# Fitting a nanobody to an HpaII family endonuclease

The target's chain ends in a leucine, which offers a binder both a greasy side chain and exposed backbone oxygens. It belongs to an HpaII family restriction endonuclease from Sphingobacteriaceae, possibly just one domain, and the binder was a nanobody. However plausible they look, all structures and binding effects here were computed, not measured.

Target: MYIFVTMLQGLKALYIVIRNGEAICFETNLRAFVRKFEEIEGESRNFDFFYRKFKRERLFKLTLSGKEYTFQKLL

Starting nanobody: EVQLVESGGGLVQAGESLRLSCAASGSISSALLLGWYRQPPGKQREGVAAIIVNRYPMYAESVKGRFAISKANAKNTVYLQMNSLRPEDTAVYYCKVAFIGREYWGQGTQVTVSS

Co-folded model of the target and the binder:
């Protein structure tokens, strides 16, 4: 249940995607981050991919639609 | 290697204001995150305010409307204006600067709010 899943208490995590040295989008919640990035990149991976990836790595790259993106978990 | 030095902490009474400064030894213009964190006595460090990708300020709910984060890129300095201080704002305040794959912390400055 997602009722009241607003995570505004303190800065606990920041998920960011960078391309060509510039931030494409960011969010403090992983589900919100994945949804926002999916709106920008139609070939994006799903939530489970990012969840598992960010559990193991704070920084990684993906090539999607011929574009290289850098993903970073800050905090 | 970037070094961060916080200043501006001190002892104040509830309702008063303080302005914290964080001087960086190198450029902060490309930072992904310029942030302030605090560690209250006996508690874990928590985020207070941040400027995301040199553009977007974000705040913890407990400080919204009272604290303001800002920067002066020409001085490589990040600021935290803290207004309407409360005893629960008592903590060691830390500056953080993060770049792609690298992050740096200051050593902290004590803020104590009495009464």
């Amino acid at each position: 249940m997602y009722i009241f899943v607003t995570m505004l208490q303190g800065l606990k995590a920041l998920y960011i995607v960078i391309r060509n040295g510039e931030a494409i989008c960011f969010e403090t919640n992983l589900r919100a981050f994945v949804r926002k990035f999916e709106e920008i990149e139609g070939e994006s991976r799903n939530f489970d991919f990012f969840y598992r990836k960010f559990k193991r790595e704070r920084l990684f790259k993906l090539t999607l639609s011929g574009k290289e993106y850098t993903f970073q978990k800050l905090l | 290697e970037v070094q961060l030095v916080e200043s501006g902490g001190g002892l104040v009474q509830a309702g008063e204001s303080l302005r914290l400064s964080c001087a960086a030894s190198g450029s902060i213009s490309s930072a992904l995150l310029l942030g302030w964190y605090r560690q209250p006595p006996g508690k874990q460090r928590e985020g207070v305010a941040a400027i995301i990708v040199n553009r977007y300020p974000m705040y913890a709910e407990s400080v919204k409307g009272r604290f303001a984060i800002s920067k002066a890129n020409a001085k490589n300095t990040v600021y935290l204006q803290m207004n309407s201080l409360r005893p629960e704002d008592t903590a060691v305040y830390y500056c953080k600067v993060a770049f792609i794959g690298r992050e740096y912390w200051g050593q902290g400055t004590q803020v104590t709010v009495s009464s």

Numbering runs sequentially along each chain, not by an antibody scheme. Each mutant was built on the incumbent, the best design so far, and compared with it.

## The hydrophobic face and its polar rim

Swapping in Leu32Phe + Ile52Val gave a weaker predicted binder. In the starting design, CDR1's Leu32 rested on target Ile18 and Leu74, and CDR2's Ile52 on target Leu14 and Phe26. The mutant had no reliable pose, so crowding at 32 or a gap at 52 remained guesses.

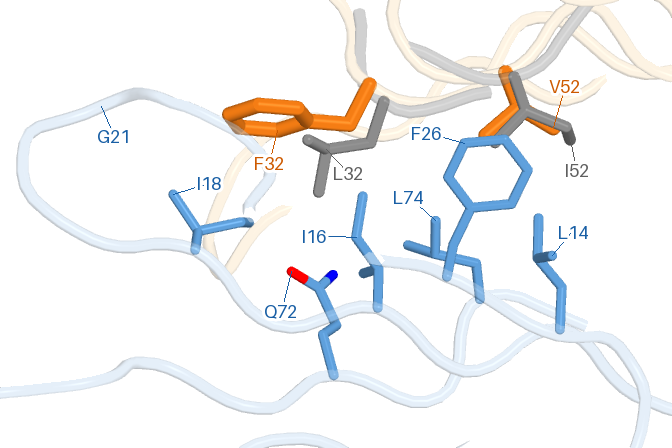
Leu32Phe + Ile52Val near target Leu14, Ile18, Phe26 and Leu74, with old side chains gray, new ones orange and target residues blue. Dashes in these pictures mark polar contacts in a single prediction; the description keeps to bonds found in a majority of the models.

With Gly101Tyr + Glu103Thr, the complex was expected to form less readily. In CDR3, the Gly101 backbone had hydrogen-bonded to target Gln72, and Glu103 had formed a salt bridge with target Arg58. Threonine cannot supply that charge, though the model could not place this mutant well enough to confirm a cause.

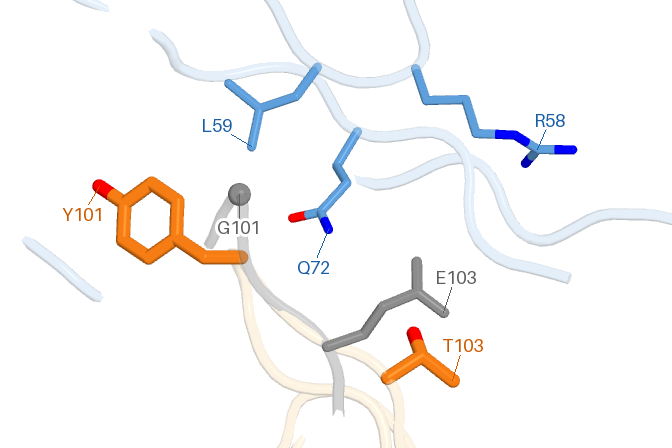
Gly101Tyr + Glu103Thr beside target Arg58, Leu59 and Gln72.

Under Ile52Ser + Phe99Arg, predicted affinity went down. Binder Phe99 had bonded to target Gln72 through its backbone, which arginine could in principle also do, whereas serine is a poor replacement for isoleucine against target Leu14 and Phe26. No trustworthy pose emerged to check this.

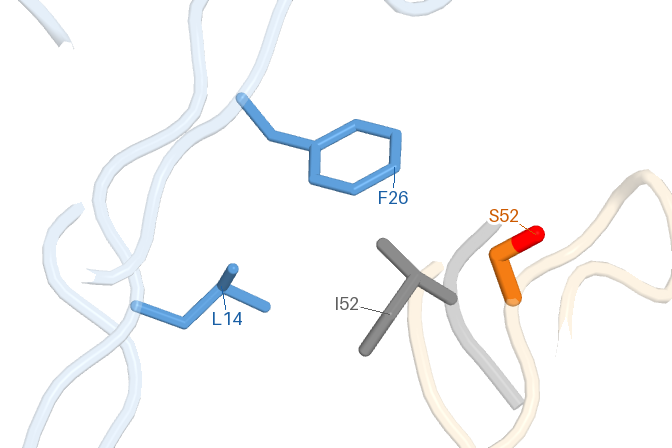
Ile52Ser, overlaid on the earlier pose, with target Leu14 and Phe26.

Leu32His + Ile52Asn + Tyr56Leu was a predicted impairment, and a large one. Two hydrophobic contact residues became polar, and binder Tyr56 gave up the ring that had lain against target Phe26. Less nonpolar burial was a plausible cause, but the binding geometry was unresolved.

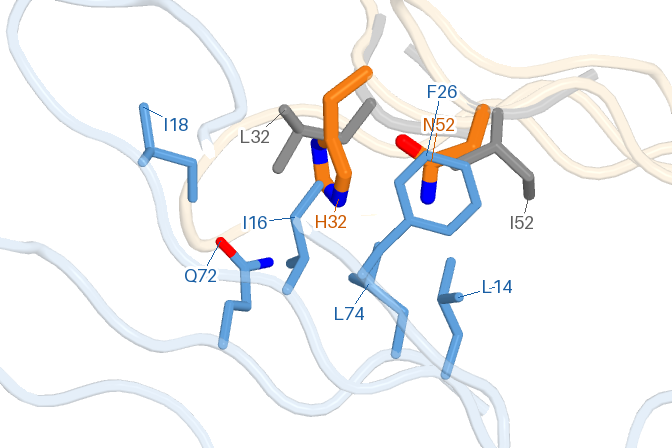
Leu32His + Ile52Asn, overlaid on the earlier pose, near target Leu14, Ile18, Phe26 and Leu74.

The Leu32Trp + Phe99Leu variant was predicted to show weaker binding than the incumbent. Both positions stayed hydrophobic, so greasiness alone seemed insufficient. Tryptophan may have been too bulky beside target Ile18 and Leu74, although this mutant also lacked a dependable pose.

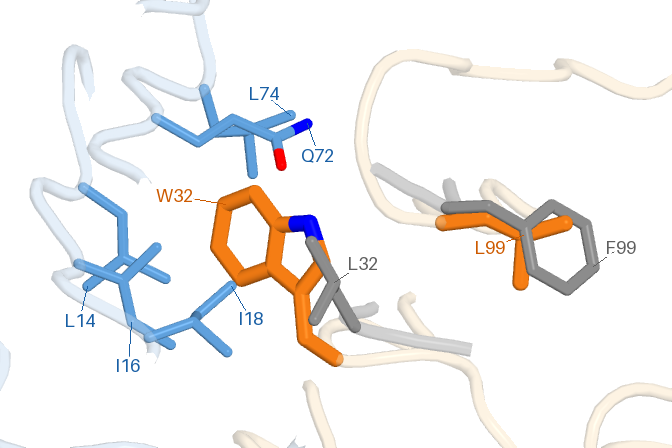
Leu32Trp + Phe99Leu near target Ile18, Gln72 and Leu74.

## The two ends of the target chain

Pro57Leu + Lys96Tyr was a predicted gain for binding. Binder Pro57 had made no consistent contact. Leu57 lay against target Tyr2 and Phe4 and formed backbone hydrogen bonds with Ile3 and Val5, while binder Arg55 also paired with the Ile3 backbone. Proline lacks an amide hydrogen, so replacing it plausibly allowed this strand-like pairing.

Meanwhile, binder Lys96 had sat near the like charge of target Arg58. Tyr96 removed that repulsion, leaned on target Leu75 and hydrogen-bonded to its backbone. Either mutation could have driven the gain, and both entered the incumbent.

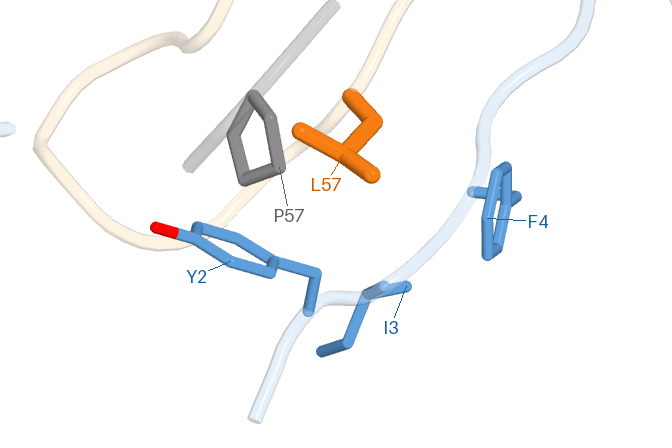
Pro57Leu alongside target Tyr2, Ile3 and Phe4.

Swapping in Tyr96Phe + Gly101Pro left a weaker binder in the model. Phe96 still touched target Leu75 but had no hydroxyl to bond with its backbone. Pro101 lost glycine's bond to target Gln72 and only grazed that residue and Leu59. New contacts elsewhere, including binder Leu33 with target Leu75, apparently did not compensate.

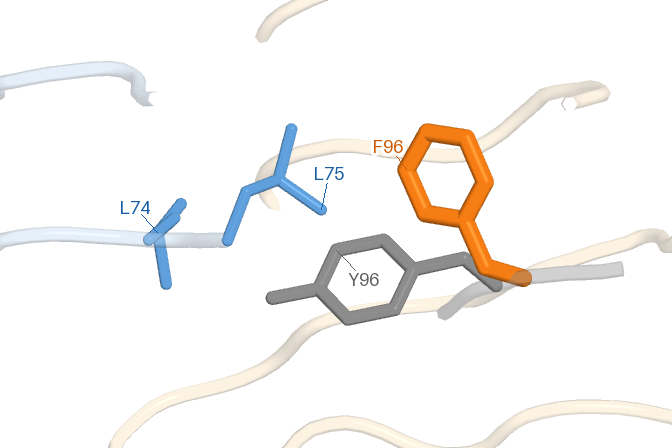
Tyr96Phe beside target Leu74 and Leu75.

With Arg55Ile + Met58Ile, the complex was predicted to form less readily. Ile55 lost the backbone pairing with target Ile3, perhaps because its branched side chain altered the loop. Binder Met58 had reached target Val5, Met7 and Thr28, while Ile58 met Leu8 and Leu11 instead. The binder's Leu33 and Trp105 also slipped off target Leu74 and Leu75, respectively.

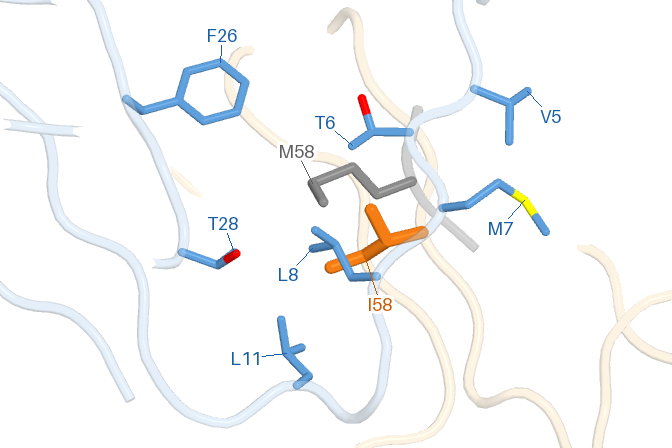
Met58Ile among target Val5, Met7, Leu8, Leu11 and Thr28.

Under Leu57Gln + Met58Arg, computed affinity fell. Gln57 kept none of leucine's contacts, and Arg58 of the binder merely brushed target Phe26. The bonds from binder Arg55 and Tyr96 to the two ends of the target vanished too. Polar side chains seemed ill suited to this greasy stretch.

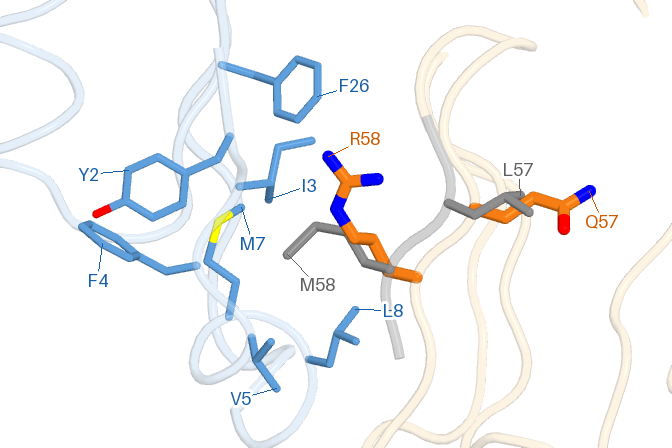
Leu57Gln + Met58Arg near target Tyr2, Phe4, Val5, Met7 and Phe26.

Tyr56Pro + Tyr96Phe was a probable impairment. Binder Tyr56 had touched target Ile3 and Phe26, but Pro56 met Phe4 in a shifted pose without the pairing between binder Arg55 and target Ile3. Phe96 again lacked the bond to target Leu75. That repeat suggested the hydroxyl mattered, though it was never removed alone.

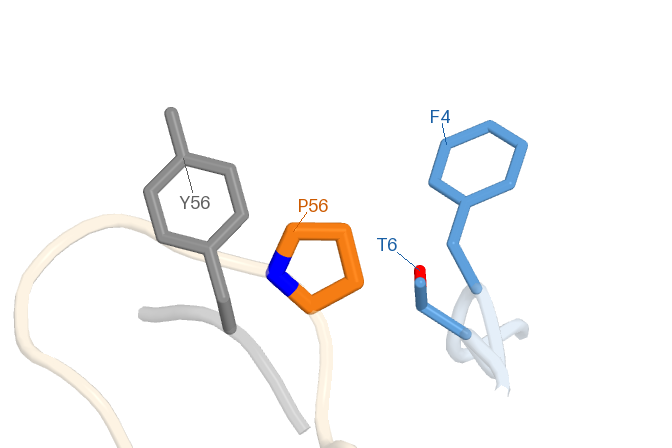
Tyr56Pro near target Phe4 and Thr6, with the old binder overlaid on the new pose.

The Leu33Gln + Tyr56Trp + Leu57Val variant was expected to bind more weakly. The pose moved, taking Trp56 to target Leu8 and leaving Val57 with no lasting contact. Gln33 traded packing against target Leu14 and Leu74 for a hydrogen bond to the Leu75 backbone, while binder Tyr96 lost its own. That exchange apparently could not offset losing the N-terminal pairing.

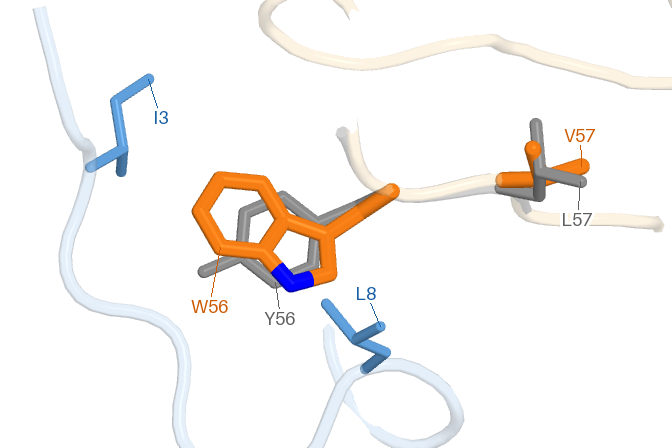
Tyr56Trp + Leu57Val near target Ile3 and Leu8, with the old binder overlaid on the new pose.

## The Leu11 patch and the central face

Leu34Ala + Asn54Ser + Met58Tyr was a modelled gain for binding. Binder position 34 had no regular target contact before or after, and position 54 only skimmed target Tyr2. The visible change was Tyr58, which left methionine's partners for target Gly10 and Leu11. A flat ring can sit closely over glycine, making it the likeliest contributor, though this was not isolated. All three mutations were carried forward.

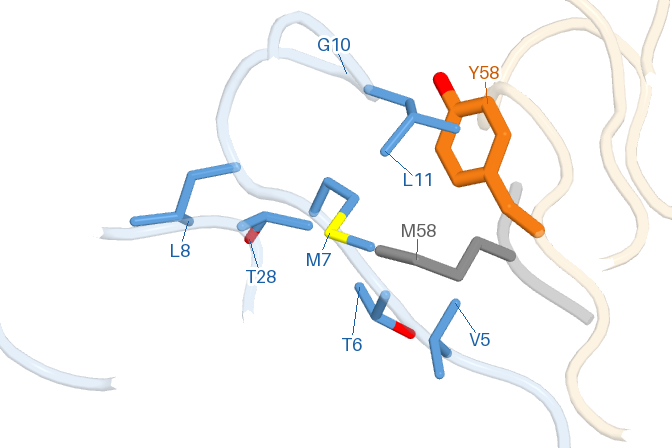
Met58Tyr with target Val5, Met7, Gly10, Leu11 and Thr28.

Swapping in Val53Pro + Phe99Leu produced a far weaker predicted binder. Local contacts explained little: Pro53 kept target Ala23 and added Phe26, and Leu99 kept the backbone bond to target Gln72. However, binder Arg55 and Tyr96 lost their bonds to target Ile3 and Leu75, possibly because proline distorted CDR2.

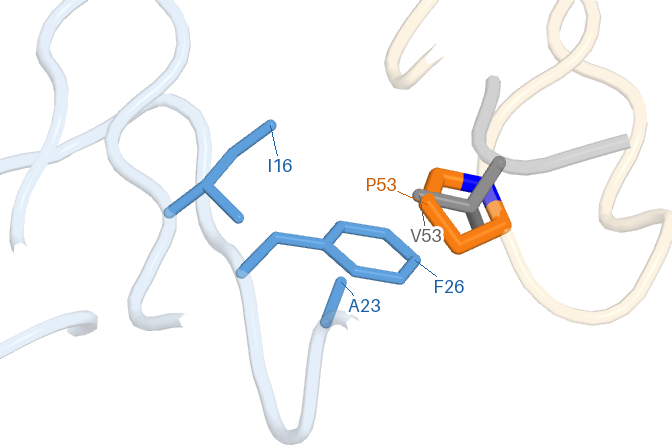
Val53Pro near target Ile16, Ala23 and Phe26.

With Ile100Val + Gly101Tyr, the modelled complex formed less readily. Val100 still touched target Ile18. Tyr101 reached target Leu59 and Lys61, hydrogen-bonding to the latter, but gave up the backbone bond to Gln72, and binder Leu32 left target Leu74. Glycine's flexibility may have been worth more than the added contacts.

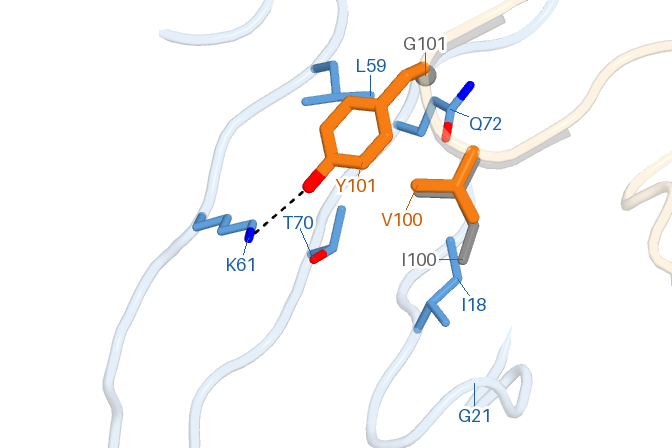
Ile100Val + Gly101Tyr near target Ile18, Leu59, Lys61 and Gln72.

Under Leu33Phe + Tyr58Trp, predicted affinity went up. Phe33 kept target Leu14 and Leu74 and added Leu11 and Leu75. Trp58 kept target Gly10 and Leu11, added Leu8 and hydrogen-bonded to its backbone. Binder Tyr37 gained a bond to the target's Leu11 backbone, although binder Leu32 lost Leu74. The larger rings appeared to fill this leucine-rich surface better, and the pair was kept.

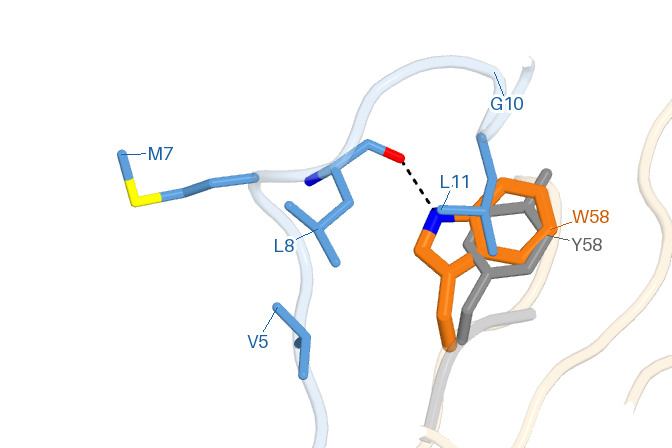
Tyr58Trp beside target Leu8, Gly10 and Leu11.

Leu32Met + Ile100Tyr + Glu103Leu was a probable large impairment. Binder Leu32 and Ile100 had both rested on target Ile18, while Glu103 had paired with target Arg58 and bonded to the Leu75 backbone. Leucine can replace neither polar interaction, but without a credible pose the blame could not be divided.

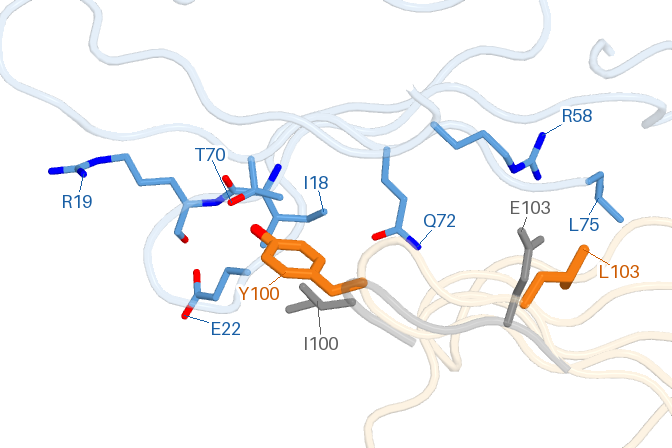
Ile100Tyr + Glu103Leu, overlaid on the earlier pose, near target Ile18, Arg58 and Leu75.

## The whole interface

The best design carried Leu33Phe + Leu34Ala + Asn54Ser + Pro57Leu + Met58Trp + Lys96Tyr. It was predicted to bind far better than the start, with moderate confidence in its interface.

Final nanobody: EVQLVESGGGLVQAGESLRLSCAASGSISSALFAGWYRQPPGKQREGVAAIIVSRYLWYAESVKGRFAISKANAKNTVYLQMNSLRPEDTAVYYCYVAFIGREYWGQGTQVTVSS

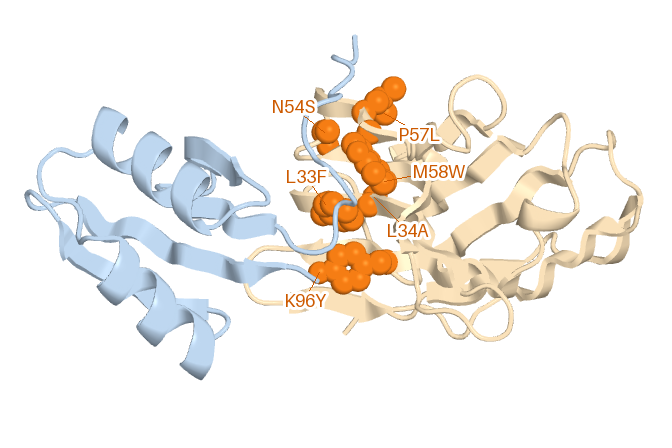
The final complex, with the target pale blue, the binder pale orange and side chains that differ from the start as orange spheres.

Although mutations always came in groups, the predictions favored a binder that held both ends of the target. At the N-terminus, that meant backbone pairing from binder Arg55 and Leu57, with the leucine covering target Tyr2 and Phe4. At the C-terminus, it meant Tyr96 bonding to target Leu75 and an acidic Glu103 facing target Arg58.

Between them, the models preferred large aromatics at binder positions 33 and 58 for the target's leucines. They also favored retaining Leu32 and Ile100 against target Ile18, Ile52 and Tyr56 against Phe26, Val53 against Ala23, and Phe99 and Gly101 for backbone bonds to Gln72. They argued against proline in this part of CDR2, strongly polar side chains on the hydrophobic face, lysine near target Arg58, and added bulk at binder positions 32 or 101.